Designing a minibinder against a Bacteroidales HAD family hydrolase

The target is a HAD family hydrolase from Bacteroidales, or possibly one domain of it: MGTEGKKIILFDMDMTLIDSSIAKQYGKNYKEVQKHISEFSLYEGIKEVVQQLSEQYIIYIVSGNVGSTIKKVIQYFQLNIPLENVYGYRQGYPMENLARKKKVMQVAIDSILQTHNISKSDIIYIGDEVDDYRACQEYGVNFVGCQWGNDELKQISEIRTINHPKEIFDIINSVVFIQ

The starting design is a 64-residue minibinder: KRLEDMTYDELLDEYDDAVMGIRDGGEPVEDSDRELFEVALARTTAAQRDDLAEGIRRIIAASR

The site on the target combines positively charged side chains (Lys31, Lys71, Arg90 and Lys103) with a patch formed by Tyr30 and Val66 and a loop running from Tyr89 to Tyr93. The binder meets it mainly with helix 1, supported by helix 3 and the loop before it. All structures and binding effects here come from computing and assessing models of the complex, and none is measured. Each mutant is made from, and compared with, the best design so far, called the reference.

1. What do p.Asp13Asn and p.Asp17Glu do in the binder's first helix? They are predicted to be very harmful. In the reference, Asp13 forms salt bridges with target Lys71 and Arg90, and Asp17 hydrogen-bonds to target Ser68. The mutant cannot be placed reliably on the target, so its contacts are unknown. Removing a negative charge beside basic residues is a plausible cause, though the longer Glu17 may also matter.

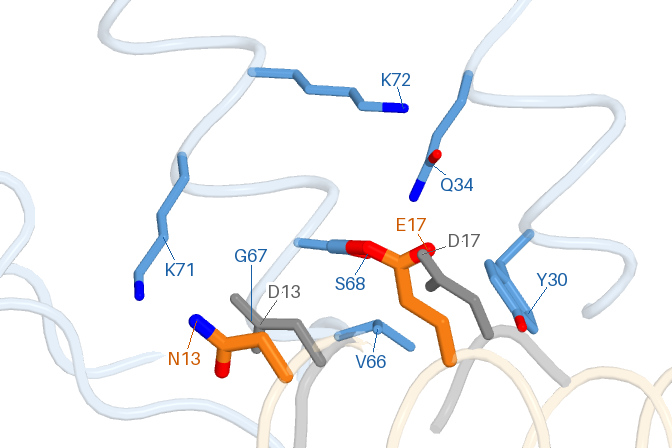
Binder edits p.Asp13Asn and p.Asp17Glu, with old side chains in gray, new ones in orange and target residues, including Ser68 and Lys71, in blue. Each close-up shows one of several predicted models, with close polar atoms joined by dashes; the description keeps to bonds found in a majority of the models.

2. How does the binder fare with p.Leu12Ala in helix 1 and p.Leu52Met in helix 3? Predicted affinity decreases. Like the leucines they replace, Ala12 and Met52 rest against target Arg90, but position 52 loses target Tyr93, which binder Asp51 now touches. A small alanine and a flexible methionine may cover this target loop less snugly.

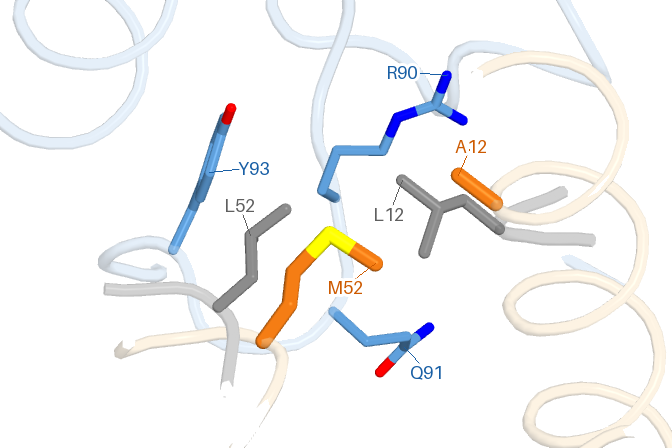
Binder edits p.Leu12Ala and p.Leu52Met with target Arg90, Gln91 and Tyr93.

3. What follows from p.Met20Ile and p.Asp24Ser, further along helix 1? The pair is predicted to destabilize the complex, so the starting design remains the reference. Ile20 keeps methionine's contacts with target Tyr30, Lys31 and Val66. Ser24 settles against target Asn29, which Asp24 only grazes, and binder Glu27 gains a salt bridge to target Lys31. These contacts do not explain the decline.

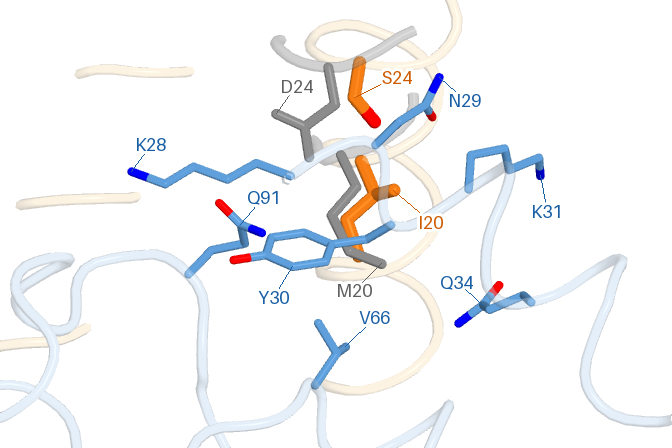
Binder edits p.Met20Ile and p.Asp24Ser with target Asn29, Tyr30, Lys31 and Val66.

4. What happens with p.Val19Ala in helix 1 and p.Arg49Asp in the loop before helix 3? Predicted affinity increases greatly, and this mutant becomes the reference. Position 49 trades a hydrogen bond to target Tyr93 for a salt bridge with target Lys103. Ala19 still touches target Gln91, which binder Met20 now reaches too. An acid probably suits this basic surface better than arginine does, although the mutant does not separate the two edits.

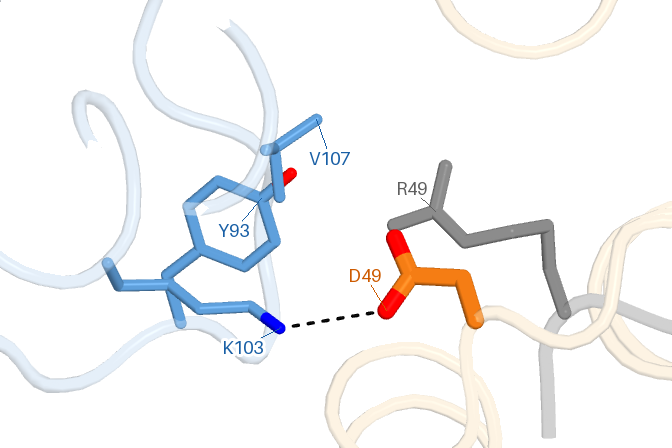
Binder edit p.Arg49Asp with target Tyr93, Lys103 and Val107.

5. What is the effect of p.Gly21Asn in helix 1 with p.Gln48Gly in the loop? They are predicted to stabilize the complex, and both are carried into the new reference. Asn21 hydrogen-bonds to target Lys31, where glycine has no side chain to offer. Nearby, binder Arg23 engages target Tyr30 and the backbone of target Lys28, and binder Asp24 meets target Asn29. Position 48 has no lasting contact before or after, so any contribution from it is presumably indirect.

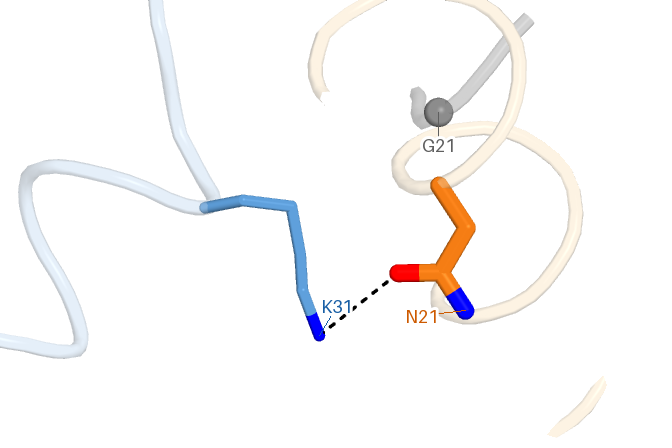
Binder edit p.Gly21Asn with target Lys31.

6. How do p.Asp9Asn and p.Met20Ile in helix 1 compare with this reference? They are predicted to be harmless but bring no gain, and are not kept. Asn9 replaces salt bridges to target Lys71 and Arg90 with a hydrogen bond to Arg90, while Ile20 touches the same residues as methionine. Binder Asp16 and Asp17 also lose their salt bridges to target Arg90 and Lys31, respectively, which suggests some slack in the charged network.

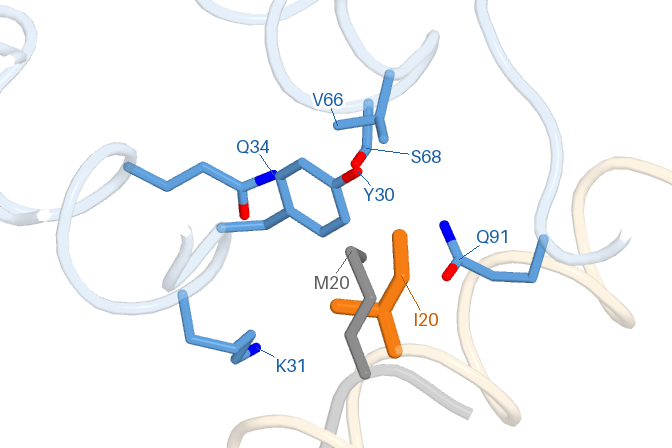
Binder edit p.Met20Ile with target Tyr30, Lys31, Val66 and Gln91.

7. What if helix 1 carries p.Leu12Lys and p.Met20Glu? Predicted affinity decreases sharply, and no dependable model of the complex emerges. In the reference, Leu12 lies against target Arg90, and Met20 sits among target Tyr30, Lys31, Val66 and Gln91. Lysine could repel the arginine, and glutamate could be costly to bury in a partly nonpolar patch.

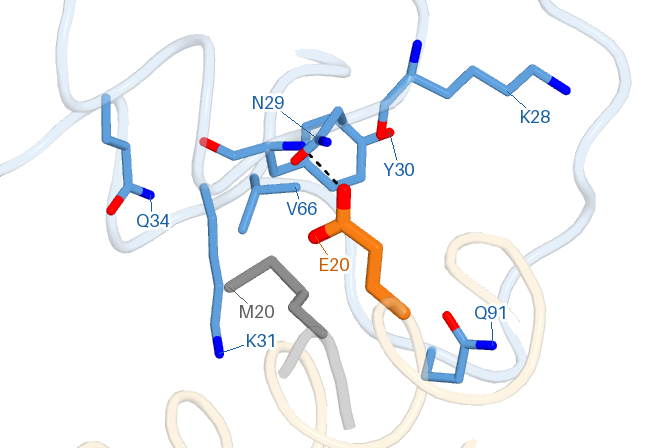
Binder edit p.Met20Glu with target Tyr30, Lys31, Val66 and Gln91.

8. Where do p.Asp9Gln and p.Asp16Glu, also in helix 1, leave the design? They are predicted to destabilize the complex severely. Gln9 hydrogen-bonds to target Arg90 in place of aspartate's salt bridges. Glu16 keeps its salt bridge to Arg90, but touches target Val66 and gives up the packing and backbone hydrogen bond with target Gln91. Since a similar exchange at position 9 is tolerated in mutant 6, the extra length at position 16 is the likelier problem.

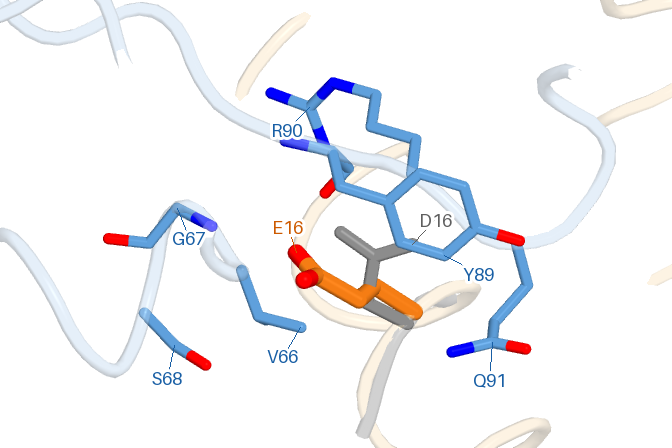
Binder edit p.Asp16Glu with target Val66, Arg90 and Gln91.

9. What comes of p.Ala19Val in helix 1 and p.Ser63Ala in helix 3? Predicted affinity is about unchanged, and the reference stays. Valine touches target Gln91 as alanine does, and position 63 has no steady partner either way. Binder Arg23 loses its hydrogen bond to target Lys28, while binder Leu52 gains contact with target Gly92. That valine can return hints that Asp49 accounts for the gain in mutant 4.

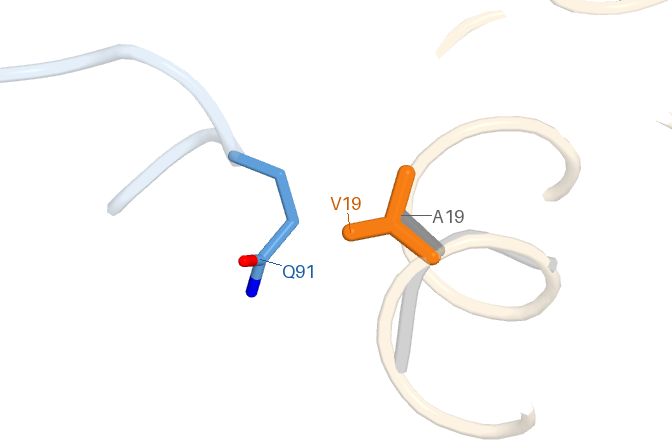
Binder edit p.Ala19Val with target Gln91.

10. How do the neighboring edits p.Ala19Val and p.Met20Ile behave together? The combination is predicted to be harmless, without displacing the reference. Val19 maintains contact with target Gln91, while Ile20 lets go of it but holds target Tyr30, Lys31 and Val66. Binder Asp17 switches from target Lys31 to Ser68. This stretch of helix 1 appears to have room for branched nonpolar side chains.

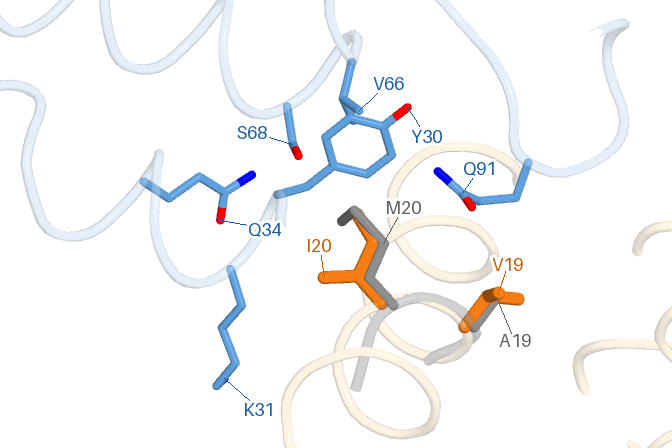
Binder edits p.Ala19Val and p.Met20Ile with target Tyr30, Val66 and Gln91.

11. And when p.Met20Ile is paired with p.Asp24Asn? This mutant is predicted to be very harmful. In the reference, Asp24 nestles against target Asn29 and Lys31 and hydrogen-bonds to the backbone of target Tyr30 and Lys31. Asn24 holds none of these, Ile20 retains only target Tyr30 and Gln91, and binder Asn21 and Arg23 lose contacts too. As mutants 6 and 10 tolerate Ile20, suspicion falls on Asn24, whose amide accepts hydrogen bonds less well than a carboxylate.

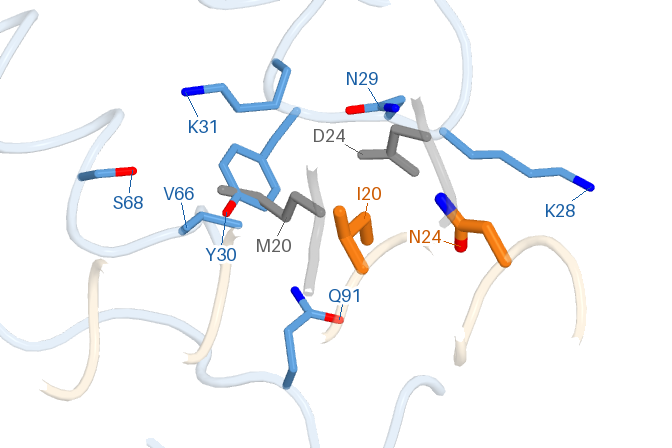
Binder edits p.Met20Ile and p.Asp24Asn with target Lys28, Asn29, Tyr30 and Lys31.

12. What results from combining p.Asp9Asn with p.Ala19Val? Predicted affinity stays roughly level, and neither edit is adopted. Asn9 again hydrogen-bonds to target Arg90 instead of forming salt bridges, and Val19 lies against target Gln91. The charge at binder position 9 seems dispensable, at least while a polar contact remains.

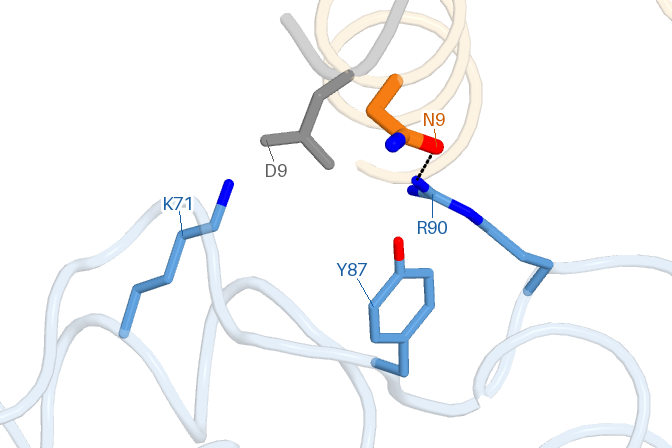
Binder edit p.Asp9Asn with target Lys71, Tyr87 and Arg90.

13. How does the complex respond to p.Asp24Asn in helix 1 and p.Asp49Ile in the loop? They are predicted to destabilize it greatly. Asn24 loses aspartate's hold on the target backbone and merely brushes target Lys28, while Ile49 cannot form the salt bridge to target Lys103. Binder Asn21 and Arg23 again lose their reference contacts. Removing acids from separate parts of the interface may loosen both regions.

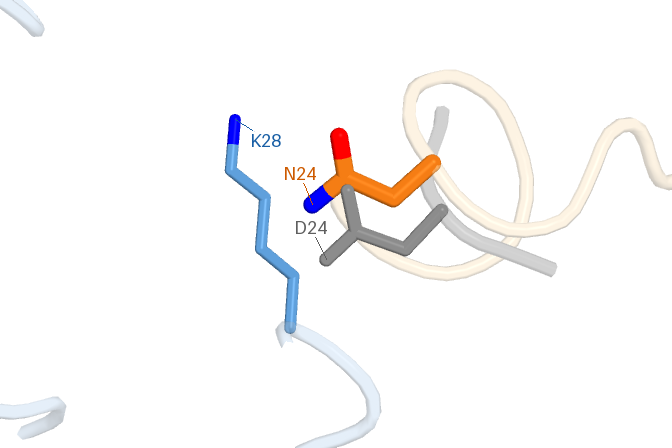
Binder edit p.Asp24Asn with target Lys28, the old binder overlaid on the new pose.

14. What do p.Asp13Glu and p.Arg23Phe bring to helix 1? They are predicted to be harmful. Glu13 keeps the salt bridge to target Lys71 but not to Arg90, and binder Asp9 loses its bridges to those residues. Phe23 reproduces neither arginine's hydrogen bond to the target Lys28 backbone nor its contact with target Tyr30. Side-chain length at 13 and hydrogen bonding at 23 may each play a part.

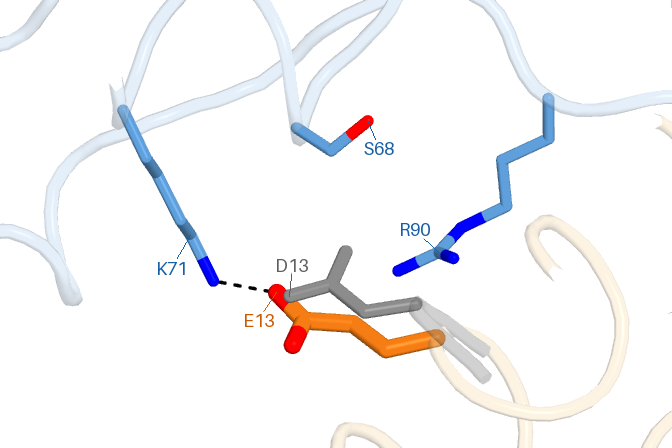
Binder edit p.Asp13Glu with target Ser68, Lys71 and Arg90.

15. What about p.Asp24Ser in helix 1 with p.Ile59Gln in helix 3? Predicted affinity decreases steeply. Ser24 loses aspartate's contacts with target Asn29, Tyr30 and Lys31, and Gln59 loses isoleucine's contact with target Gln91. Binder Tyr15 no longer hydrogen-bonds to that glutamine's backbone, and binder Ala19 and Met20 draw away from it. The packing around target Gln91 seems to loosen as a unit, though either edit could be responsible.

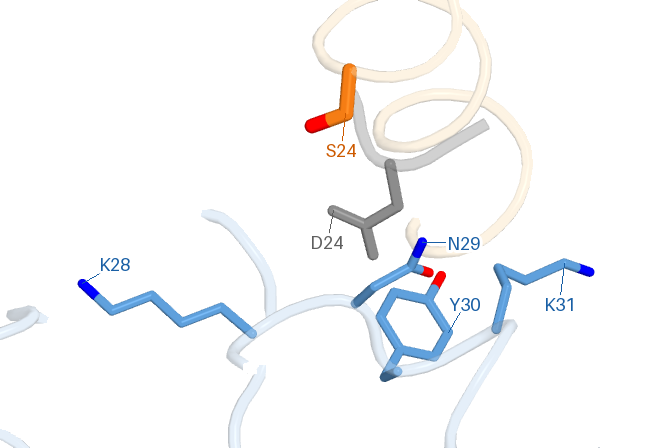
Binder edit p.Asp24Ser with target Lys28, Asn29, Tyr30 and Lys31.

16. How do p.Asn21Arg in helix 1 and p.Ile59Ala in helix 3 turn out? Together they are predicted to be strongly harmful. Arg21 loses the hydrogen bond to target Lys31, whose charge may repel it, and Ala59 appears too short to reach target Gln91. Binder Met20 also parts from target Val66 and Gln91. New hydrogen bonds from binder Asp16 and Asp17 to target Tyr30 apparently fail to compensate.

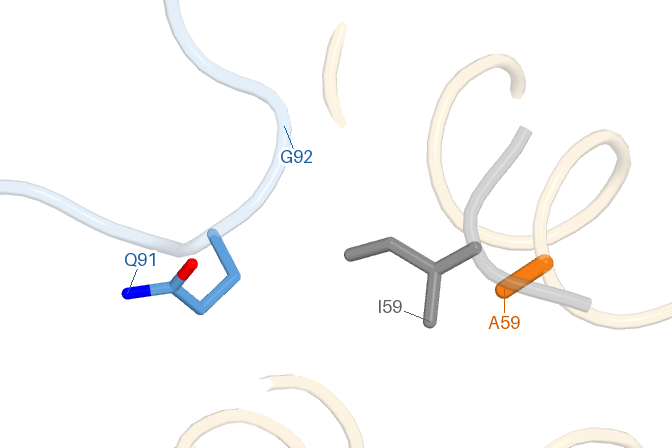
Binder edit p.Ile59Ala with target Gln91 and Gly92.

17. What happens when p.Leu12Glu in helix 1 accompanies p.Gly55Tyr in helix 3? The edits are predicted to destabilize the complex substantially. Glu12 adds a salt bridge to its contact with target Arg90, and Tyr55 presses on target Gln91 and Gly92, where glycine scarcely meets Gly92. However, the binder shifts, losing its Asp9 salt bridges and the hydrogen bond from its Tyr15 to target Gln91. The bulky ring may be wedging it out of position.

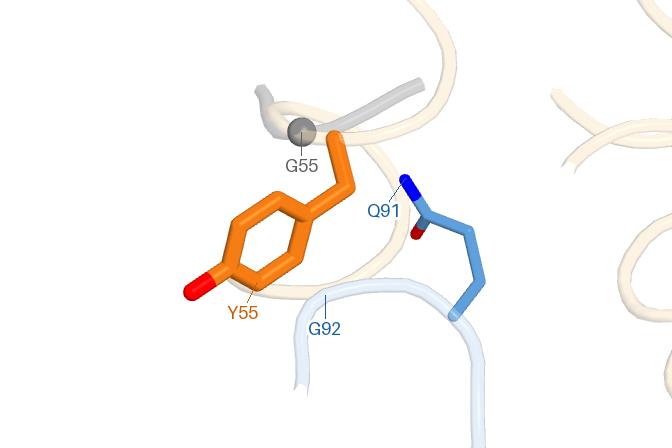
Binder edit p.Gly55Tyr with target Gln91 and Gly92, the old binder overlaid on the new pose.

18. What is the outcome of p.Asp16Phe in helix 1 with p.Arg58Tyr in helix 3? Predicted affinity decreases by a wide margin, and the mutant has no trustworthy placement. Phenylalanine can supply neither Asp16's salt bridge to target Arg90 nor its hydrogen bond to the target Gln91 backbone. Arg58 only skims target Gly92 in the reference, so position 16 is the more probable cause.

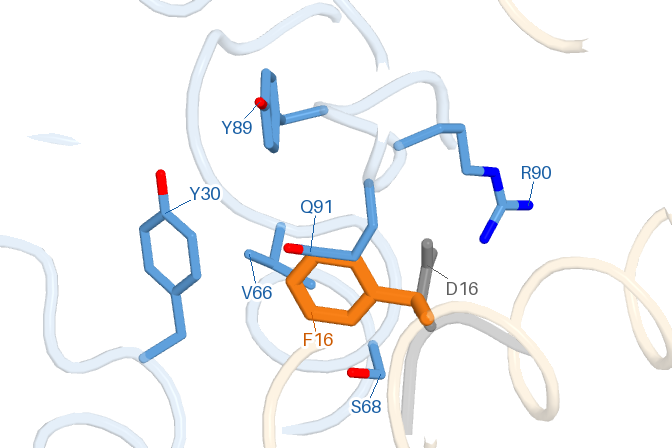
Binder edit p.Asp16Phe with target Val66, Arg90 and Gln91, the mutant overlaid on the reference pose.

The best design overall is mutant 5, which carries p.Val19Ala, p.Gly21Asn, p.Gln48Gly and p.Arg49Asp. Its interface is modelled with confidence, and its predicted affinity is far above that of the start: KRLEDMTYDELLDEYDDAAMNIRDGGEPVEDSDRELFEVALARTTAAGDDDLAEGIRRIIAASR

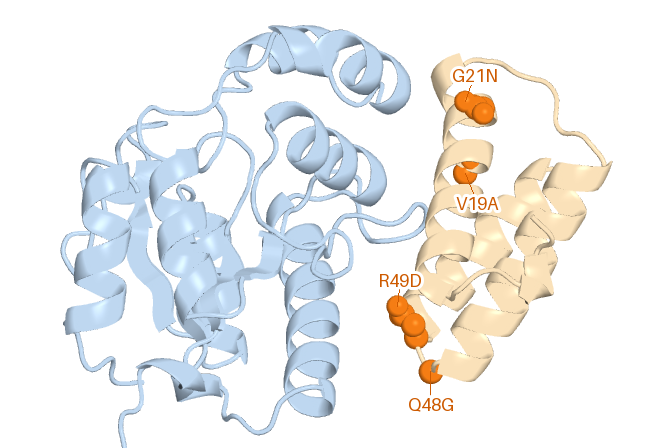
The whole final complex, with the target in pale blue, the binder in pale orange and side chains that differ from the start as orange spheres.

What does this target want from a binder? The predictions favor short acidic side chains at particular places: Asp13 facing target Lys71 and Arg90, Asp16 at target Arg90 and Gln91, Asp24 on the backbone of target Tyr30 and Lys31, and Asp49 alongside Asp51 at target Lys103. Binder Asn21 and Arg23 add hydrogen bonds to target Lys31 and Lys28, respectively.

Among these polar contacts, the predictions favor nonpolar packing: leucines at binder positions 12 and 52 against target Arg90, methionine or, in the final background, isoleucine at 20 against target Tyr30 and Val66, and Ile59 with Tyr15 around target Gln91. Binder position 9 accepts aspartate or asparagine, and 19 accepts alanine or valine.

Because every mutant carries two edits, single-position preferences remain inferences. With that limit, the predictions argue against neutralizing the binder's acids at 13, 24 or 49, lengthening those at 13 or 16, charging positions 12 or 20, putting arginine at 21, making 59 small or polar, and placing aromatic rings at 16, 23 or 55.